The target was an mRNA interferase from Bacteroidota, a type of enzyme that cleaves messenger RNA. Its binding site combined hydrophobic side chains from strands, loops and the C-terminal helix with a few charged groups and stretches of accessible backbone.

Target sequence: MVTKPFEIYLANLNQKKGHEVGKTRPVVVVHSQLIEGLLTTSMICPITTQLSSATLLRVHIPFQDAATTGLSGPSDVIVDQIRSIDNQRLIKKLGELPSAQAEQLQKNLQTILAV

The starting binder was an antibody Fv: VH: EVQLQESGPSLVKPSQTLSLTCSVTGDDVGNAMMSWIRKFPGNKLEYMGYILFFGLTSYHPSLKSRISITRDTSKNQHYLQLSSVTTEDTATYYCANQLRGYWGEGTLVTVSA VL: DIVLTQSPATLSVTPGDSVSLSCRASQSVKVLLHWYQQKSHESPRLLIKYATISMSGIPSRFSGSGSGTDFTLSINSVETEDFGMYFCQQRSKRPFTFGGGTKLEIK

Here is the predicted structure of the unmutated complex.
Amino acid sequence: MVTKPFEIYLANLNQKKGHEVGKTRPVVVVHSQLIEGLLTTSMICPITTQLSSATLLRVHIPFQDAATTGLSGPSDVIVDQIRSIDNQRLIKKLGELPSAQAEQLQKNLQTILAV
Amino acid sequence: EVQLQESGPSLVKPSQTLSLTCSVTGDDVGNAMMSWIRKFPGNKLEYMGYILFFGLTSYHPSLKSRISITRDTSKNQHYLQLSSVTTEDTATYYCANQLRGYWGEGTLVTVSA
Amino acid sequence: DIVLTQSPATLSVTPGDSVSLSCRASQSVKVLLHWYQQKSHESPRLLIKYATISMSGIPSRFSGSGSGTDFTLSINSVETEDFGMYFCQQRSKRPFTFGGGTKLEIK
Repeated sequence: MVTKPFEIYLANLNQKKGHEVGKTRPVVVVHSQLIEGLLTTSMICPITTQLSSATLLRVHIPFQDAATTGLSGPSDVIVDQIRSIDNQRLIKKLGELPSAQAEQLQKNLQTILAV
Repeated sequence: EVQLQESGPSLVKPSQTLSLTCSVTGDDVGNAMMSWIRKFPGNKLEYMGYILFFGLTSYHPSLKSRISITRDTSKNQHYLQLSSVTTEDTATYYCANQLRGYWGEGTLVTVSA
Repeated sequence: DIVLTQSPATLSVTPGDSVSLSCRASQSVKVLLHWYQQKSHESPRLLIKYATISMSGIPSRFSGSGSGTDFTLSINSVETEDFGMYFCQQRSKRPFTFGGGTKLEIK
């Protein structure tokens, strides 16, 4: 499986017990595609419907973009929960992050990581 | 439960290389921004540097010529090397996951003849 | 380098008092300012991240405020377990820096 930056996938994020309790949720891919097809992992940020006003740590995705994102309602990207996951945990592609939100996510990540 | 534990020599002679290991349990060092911080006598804290998820390092400019931060994801360990030490490098050394706010217990290293 | 100046250096109080600890940055760090507590013989504990966001498990009597260059850690009704050192840290610009600390001690 080859992932591209700012694609949105449904993913199984249960890190504690494997298959026992799956918190299946959307994630957005945030890694650079330096060597496509050679990676078995993807850098992701989780997506939640538990909205917050904390703008540095959240990128809001309005529901009006659902045809592009494949999301079922208004959502936030949880920026500071960036992590690497095995590509086998990616279930299916839902869509893509719109360019305005992708730019904001990149800026927020650069700020938080000081890069 | 996430735990970080520093290990290494407590006494190092001037001009030698200080080598410390951070052993991590309950988390994966490949999913972390792993940092080294030291606390000097008198309670001054200095951020020494970090290694990111994909291996990118950043070092304090005053240490850049002497410092190396590395990791071994198969052992779930994170390492500090500081060369050419002097008595001014006497401090308590901490490893930390800065994004998540986890710190090790710290290890006192004394540089003395 | 961004210098963080904490004041006061020492704050002597009785349990039950409410206190404010100051951290001032030599240039704007936006909200990229974090507060730590360090008790004797312990490692630092992250209390507040990004100026205002309390870490899970931190008592509600702790709160953070400020942005830019002026930041405050507030402790409402100090308890005996709160005595120790408090540090601020900026992660806005490398090298990342800490303040000199405020010692909170019993009067």

Every structure and every change in binding described here was computed, and none was measured. H: and L: mark the antibody's heavy and light chains, each numbered sequentially, while target residues carry no prefix.

At the outset, H:Phe53 lay against Met43 and Ile82, H:Leu99 against Leu113, and L:Tyr50 against Leu56, Leu57 and Ile112. L:Lys49 formed a salt bridge with Asp80. Each candidate was made from the working design, the best so far, and compared with it.

## Candidate 1

With H:L99Y, L:L32F and L:Y50R, predicted affinity fell sharply. The original residues had met Leu113, Thr111 and the patch around Leu57, respectively. The model could not place this candidate reliably, so its new contacts were unknown. Two larger rings may have crowded the helix, or arginine's charge may have suited the hydrophobic patch poorly.

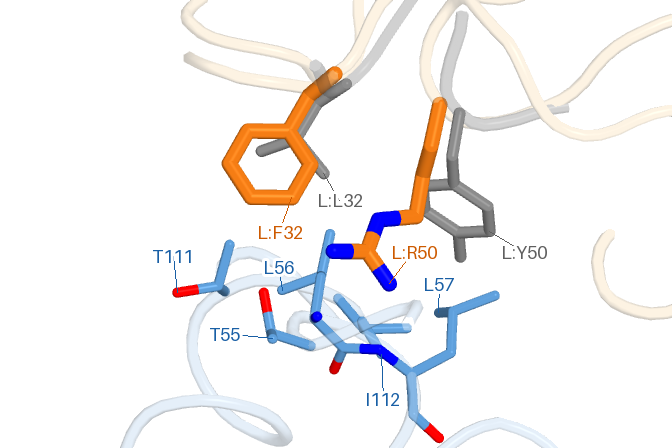
L:Y50R and L:L32F are overlaid on the earlier pose near Leu56, Leu57, Thr111 and Ile112, with old side chains gray, new ones orange and target residues blue. In every panel, a dashed line is a polar contact in that particular model; the discussion ignores those that don't recur across predictions.

## Candidate 2

The pair H:Y50F and L:R94L ranked far worse. Both original residues had only grazed the target's C-terminal end, around Ala114. Removing a hydroxyl and a positive charge left no dependable pose, a larger effect than those faint contacts could explain.

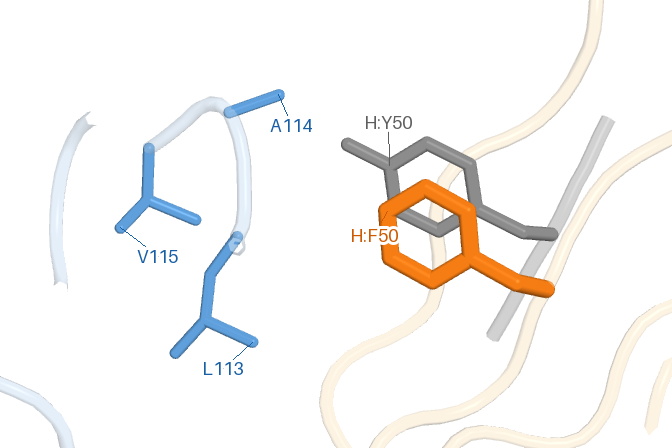
H:Y50F is shown beside Leu113, Ala114 and Val115.

## Candidate 3

Combining H:L99N with L:F96V made binding much less likely, by the model. These CDR3 residues had covered Leu113 and Ala114, and no clear binding mode emerged without them. A polar amide and a shorter side chain plausibly gave that nonpolar surface less cover.

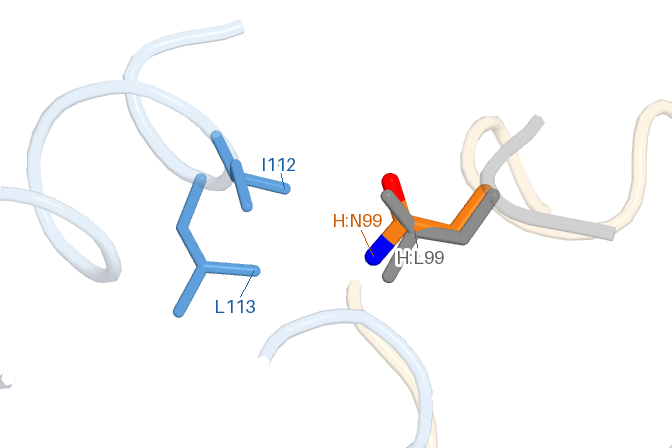
H:L99N appears with Ile112 and Leu113.

## Candidate 4

The candidate carrying H:N31Y, H:Y50K and L:Y50D was predicted to bind much more weakly. H:Asn31 had hydrogen-bonded to the backbone of Ser84, while H:Tyr50 had skimmed the C-terminus. The new arrangement was uncertain, but aspartate in place of L:Tyr50 could have put a charge against Leu56, Leu57 and Ile112. The starting antibody remained the working design.

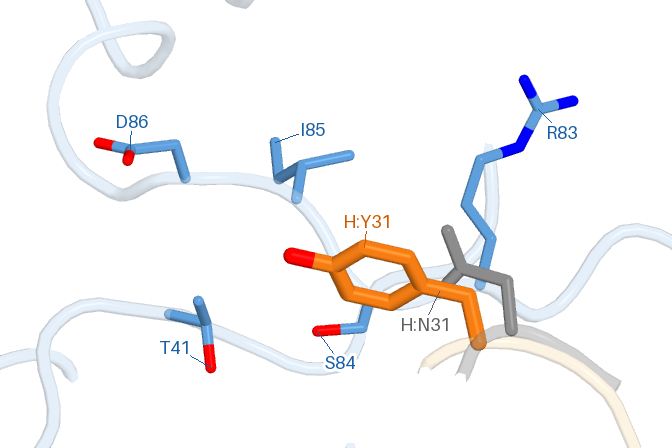
H:N31Y is superimposed on the earlier pose near Thr41, Arg83 and Ser84.

## Candidate 5

With H:G30N and L:Y50F, predicted affinity increased. L:Phe50 kept the tyrosine's contacts with Leu56, Leu57 and Ile112, and H:Asn30 brushed Arg83 and Ser84, where glycine had made no lasting contact. The antibody shifted, losing the bond from H:Asn31 to Ser84 and bringing H:Arg100 near the similarly charged Arg83.

Shedding a hydroxyl beside hydrophobic residues may have outweighed those costs, although neither mutation was tested alone. Both were carried forward.

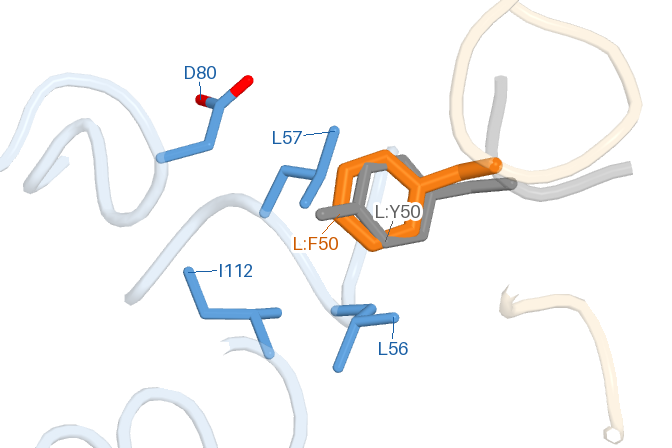
L:Y50F is shown among Leu56, Leu57, Asp80 and Ile112.

## Candidate 6

The mutations H:N31S and L:V31I produced a candidate that ranked far better. Isoleucine, one carbon larger, settled against Leu56, which valine had hardly reached. H:Ser31 made only light contacts, but the pose moved, and H:Asp28 now lay along Arg83 and hydrogen-bonded to both the backbone and side chain of Ser84.

The gain may therefore have come partly from a residue that was never mutated. Both mutations entered the working design.

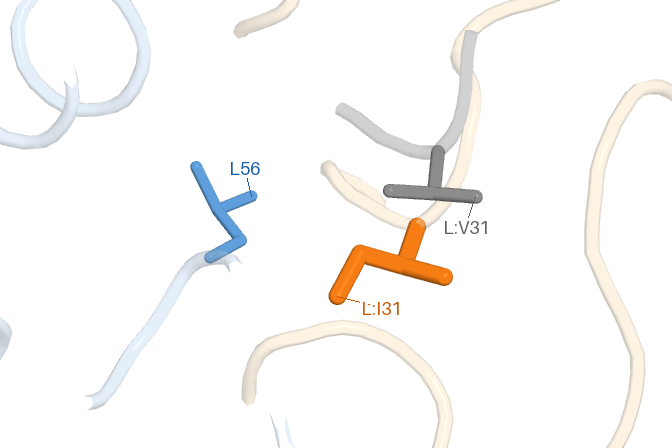
L:V31I appears next to Leu56.

## Candidate 7

Predicted affinity dropped steeply with H:A32F and L:F50L. H:Ala32 had sat against Ile82, and L:Phe50 had spanned Leu57, Asp80 and Ile112. No trustworthy pose resulted. Where alanine already touched the target, a phenyl ring may not have fitted, and leucine may have covered less than the ring it replaced.

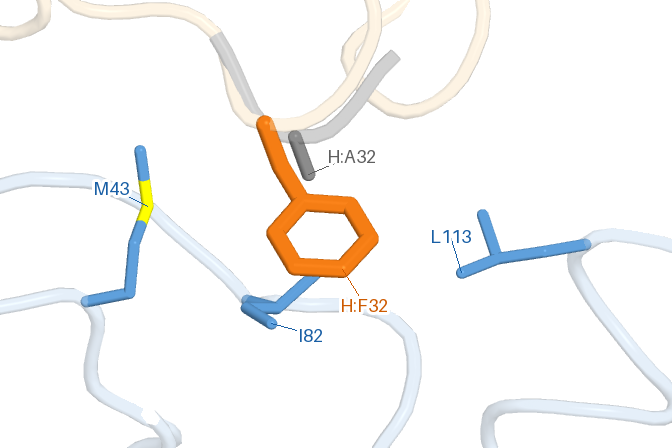
H:A32F is shown with Met43, Ile82 and Leu113.

## Candidate 8

Together, H:V29L, H:Y50E and L:K49Y ranked worse. H:Leu29 reached Ile85 and Arg89 but gave up valine's backbone hydrogen bond to Ser84. H:Glu50 made no consistent contact, and L:Tyr49 replaced the salt bridge to Asp80 with a hydrogen bond. In the shifted pose, H:Asp28 also lost its hold on Arg83 and Ser84. The new contacts apparently did not repay these losses.

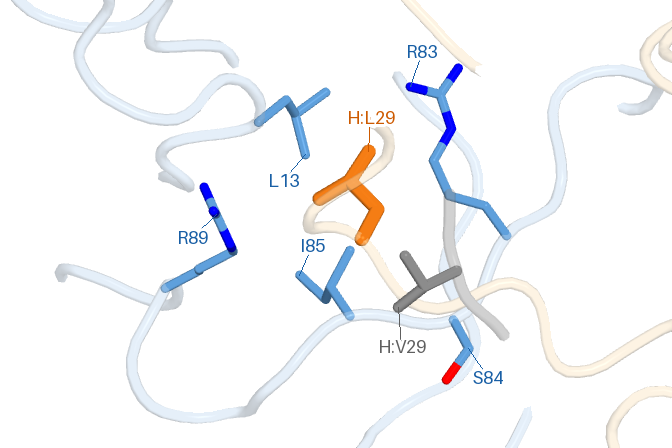
H:V29L appears near Ser84, Ile85 and Arg89, with the earlier binder overlaid on the new pose.

## Candidate 9

With H:D28E and H:L99R, the antibody was much less likely to bind, by the model, and its placement was unresolved. Glutamate kept the charge of H:Asp28, but its extra length may have spoiled the bonds to Ser84. Arginine introduced a charge where leucine had rested on Ile112 and Leu113.

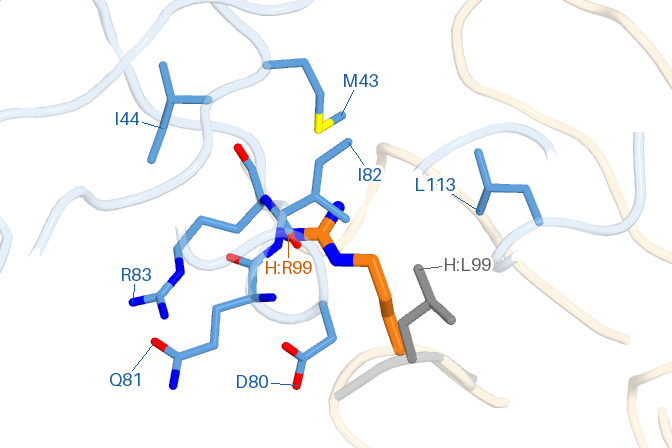
H:L99R is laid onto the earlier pose near Asp80, Ile82, Arg83 and Leu113.

## Candidate 10

The light-chain pair L:F50I and L:R94W was predicted to bind far more weakly. No reliable complex was available to explain why. Branched isoleucine may have failed to reproduce the ring's reach from Leu57 to Ile112, while tryptophan added bulk where arginine had scarcely met Ala114.

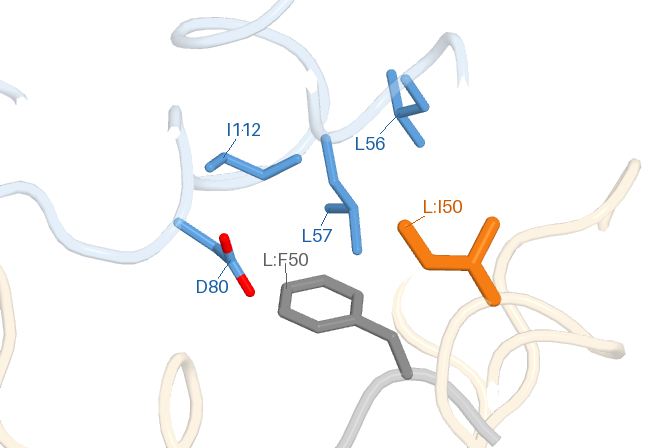
L:F50I is shown with Leu56, Leu57, Asp80 and Ile112.

## Candidate 11

Introducing H:F53L and H:R100E greatly decreased predicted affinity. H:Phe53 had covered Val30, His31, Met43 and Ile82, whereas leucine lay against Ser84. Glutamate removed the like-charge pairing with Arg83, but only brushed it and formed no salt bridge. The pose shifted and H:Asp28 lost its bonds, so any electrostatic relief seemed to be outweighed.

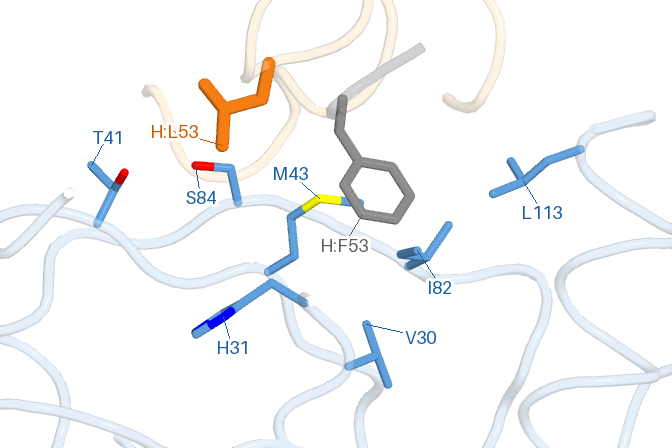
H:F53L appears among Val30, His31, Met43, Ile82 and Ser84.

## Candidate 12

The combination of H:D28L and L:F50L ranked far worse. H:Leu28, whose side chain cannot hydrogen-bond, lost contact with Arg83 and Ser84. L:Leu50 touched Leu56 and Leu57 but no longer rested on Asp80 or Ile112. As the antibody moved, H:Asp27 gained a salt bridge to Arg83, evidently too little to compensate.

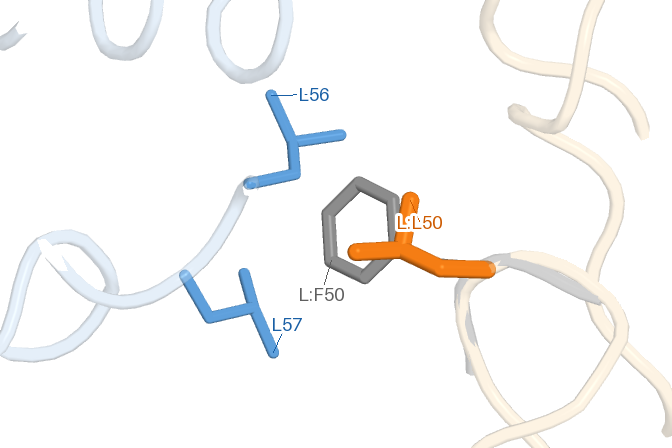
L:F50L is shown by Leu56 and Leu57, with the earlier binder superimposed on the new pose.

## Candidate 13

With H:M33Q, H:F54Y and L:F96L, the antibody was predicted to bind more tightly. Methionine had simply leaned on Leu113, whereas glutamine hydrogen-bonded to its backbone. H:Tyr54 stayed peripheral, and L:Leu96 kept the contact with Ala114. Elsewhere, H:Tyr50 closed onto Ala114 and bonded to its backbone, and H:Asn30 bonded to Thr41, although H:Leu52 and H:Leu99 loosened from Leu113.

Trading some nonpolar contact for hydrogen bonds may explain the gain, but no single mutation could be credited. All three joined the working design.

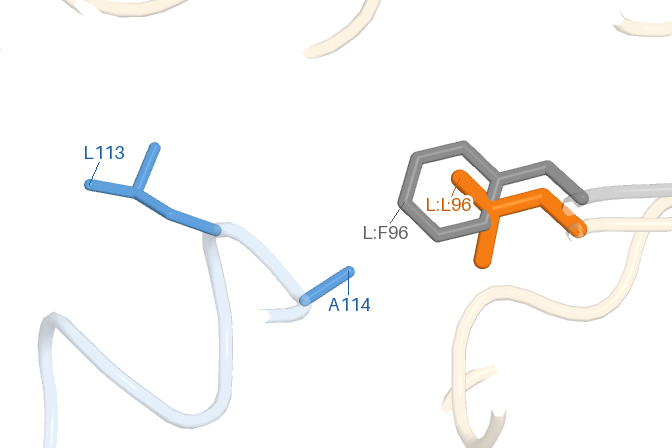
L:F96L appears beside Leu113 and Ala114.

## Candidate 14

Predicted affinity decreased sharply with H:Y54F and H:L99H. H:Phe54 lost the tyrosine's faint contacts with His31 and Val115. Histidine gained a hydrogen bond to the backbone of Ile82, but H:Phe53 lost its contact with that residue. Although H:Leu99 had touched the target only lightly, its mostly hydrophobic surroundings may have suited a polar ring poorly.

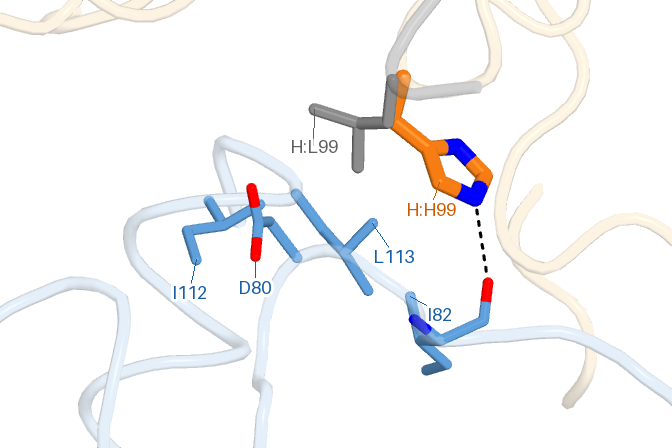
H:L99H is shown with Asp80, Ile82, Ile112 and Leu113.

## Candidate 15

The set H:D28N, H:S31V and L:F50I ranked far worse. Asparagine, despite resembling aspartate in shape, did not keep the bonds to Ser84, and H:Val31 lost serine's light contacts. L:Ile50 met Leu56 and Leu57 but gave up Asp80 and Ile112, as leucine had. Two separate parts of the interface thus appeared to weaken together.

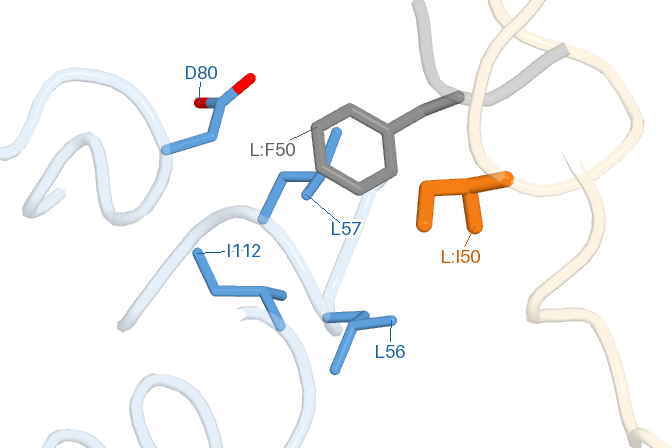
L:F50I appears alongside Leu56, Leu57, Asp80 and Ile112.

## Candidate 16

By the model, H:Q33F with H:Q98L made binding much less likely, and no convincing pose was found. Phenylalanine could not supply the side-chain hydrogen bond that H:Gln33 had made to the Leu113 backbone. H:Gln98 had no regular target contact, so any effect there may have been indirect.

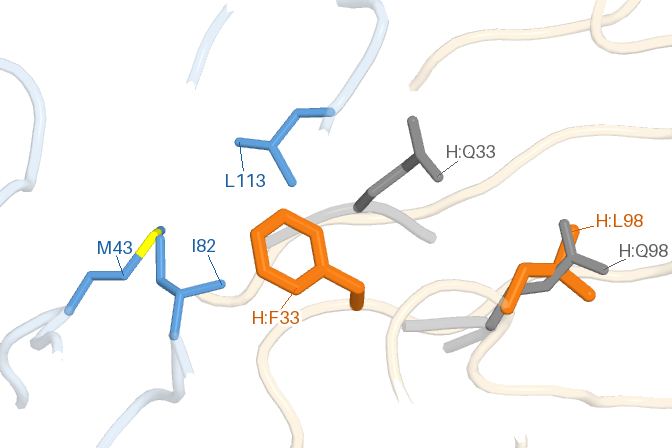
H:Q33F and H:Q98L are shown with Met43, Ile82 and Leu113.

## Candidate 17

The candidate with H:Q33W, H:F53M and L:L96V was predicted to bind much more weakly. Its geometry remained uncertain. The mutations removed the amide bonded to Leu113, took away the ring over His31, Met43 and Ile82, and shortened the side chain on Ala114. Any of these could have contributed.

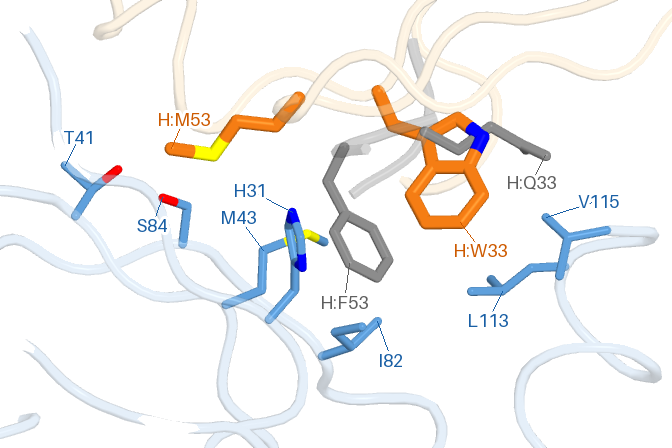
H:F53M and H:Q33W appear near His31, Met43, Ile82 and Leu113.

## Candidate 18

Restoring two starting residues through L:F50Y and L:L96F greatly decreased predicted affinity. Both positions kept their target partners, so their own contacts did not explain the result. Elsewhere, however, H:Tyr50 loosened from Ala114, H:Phe53 from Ile82, and H:Ser74 from Glu36. The added bulk may have disturbed how the heavy chain sat.

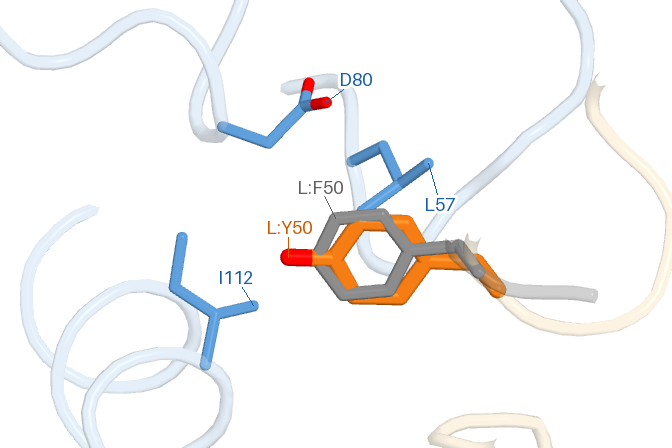
L:F50Y is shown against Leu57, Asp80 and Ile112.

## What the predictions favored

Candidate 13 was the best design overall, ranking far better than the start, with a confidently predicted interface. It carried H:G30N, H:N31S, H:M33Q, H:F54Y, L:V31I, L:Y50F and L:F96L.

Final sequence: VH: EVQLQESGPSLVKPSQTLSLTCSVTGDDVNSAQMSWIRKFPGNKLEYMGYILFYGLTSYHPSLKSRISITRDTSKNQHYLQLSSVTTEDTATYYCANQLRGYWGEGTLVTVSA VL: DIVLTQSPATLSVTPGDSVSLSCRASQSVKILLHWYQQKSHESPRLLIKFATISMSGIPSRFSGSGSGTDFTLSINSVETEDFGMYFCQQRSKRPLTFGGGTKLEIK

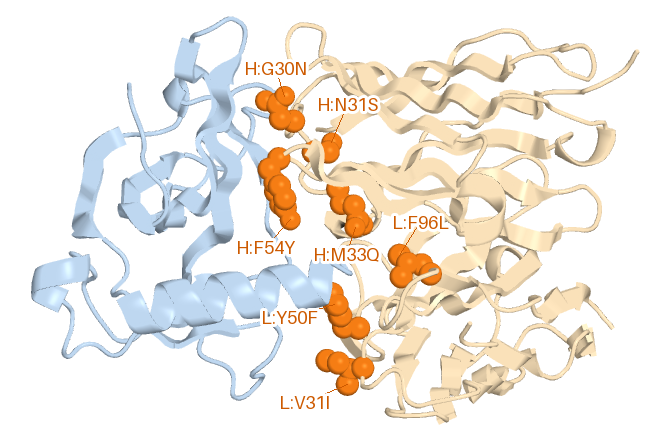
The whole final complex is shown with the target pale blue, the binder pale orange and side chains that differ from the start as orange spheres.

Because mutations always came in groups, the preferences at individual positions remained inferences. On the hydrophobic surfaces, the predictions favored two phenyl rings: H:Phe53 over His31, Met43 and Ile82, and L:Phe50 across Leu57, Asp80 and Ile112. Aliphatic side chains filled in around them, with L:Ile31 and L:Leu32 on Leu56, L:Leu96 on Ala114, and the small H:Ala32 against Met43 and Ile82.

Polar groups were favored where they had specific partners. H:Asp28 and the neighboring loop backbone held Ser84, H:Asn30 bonded to Thr41, and L:Lys49 paired with Asp80. H:Gln33 and H:Tyr50 bonded to the backbone of Leu113 and Ala114, showing that even a hydrophobic stretch could offer hydrogen bonds.

Candidates ranked worse when they replaced either key ring with a nonaromatic side chain, altered H:Asp28, put large rings in place of H:Ala32 or H:Gln33, or exchanged H:Leu99 for something polar or charged. Overall, the predictions favored modest changes in size that kept the hydrophobic patches covered and the hydrogen bonds around Ser84 and the C-terminus within reach.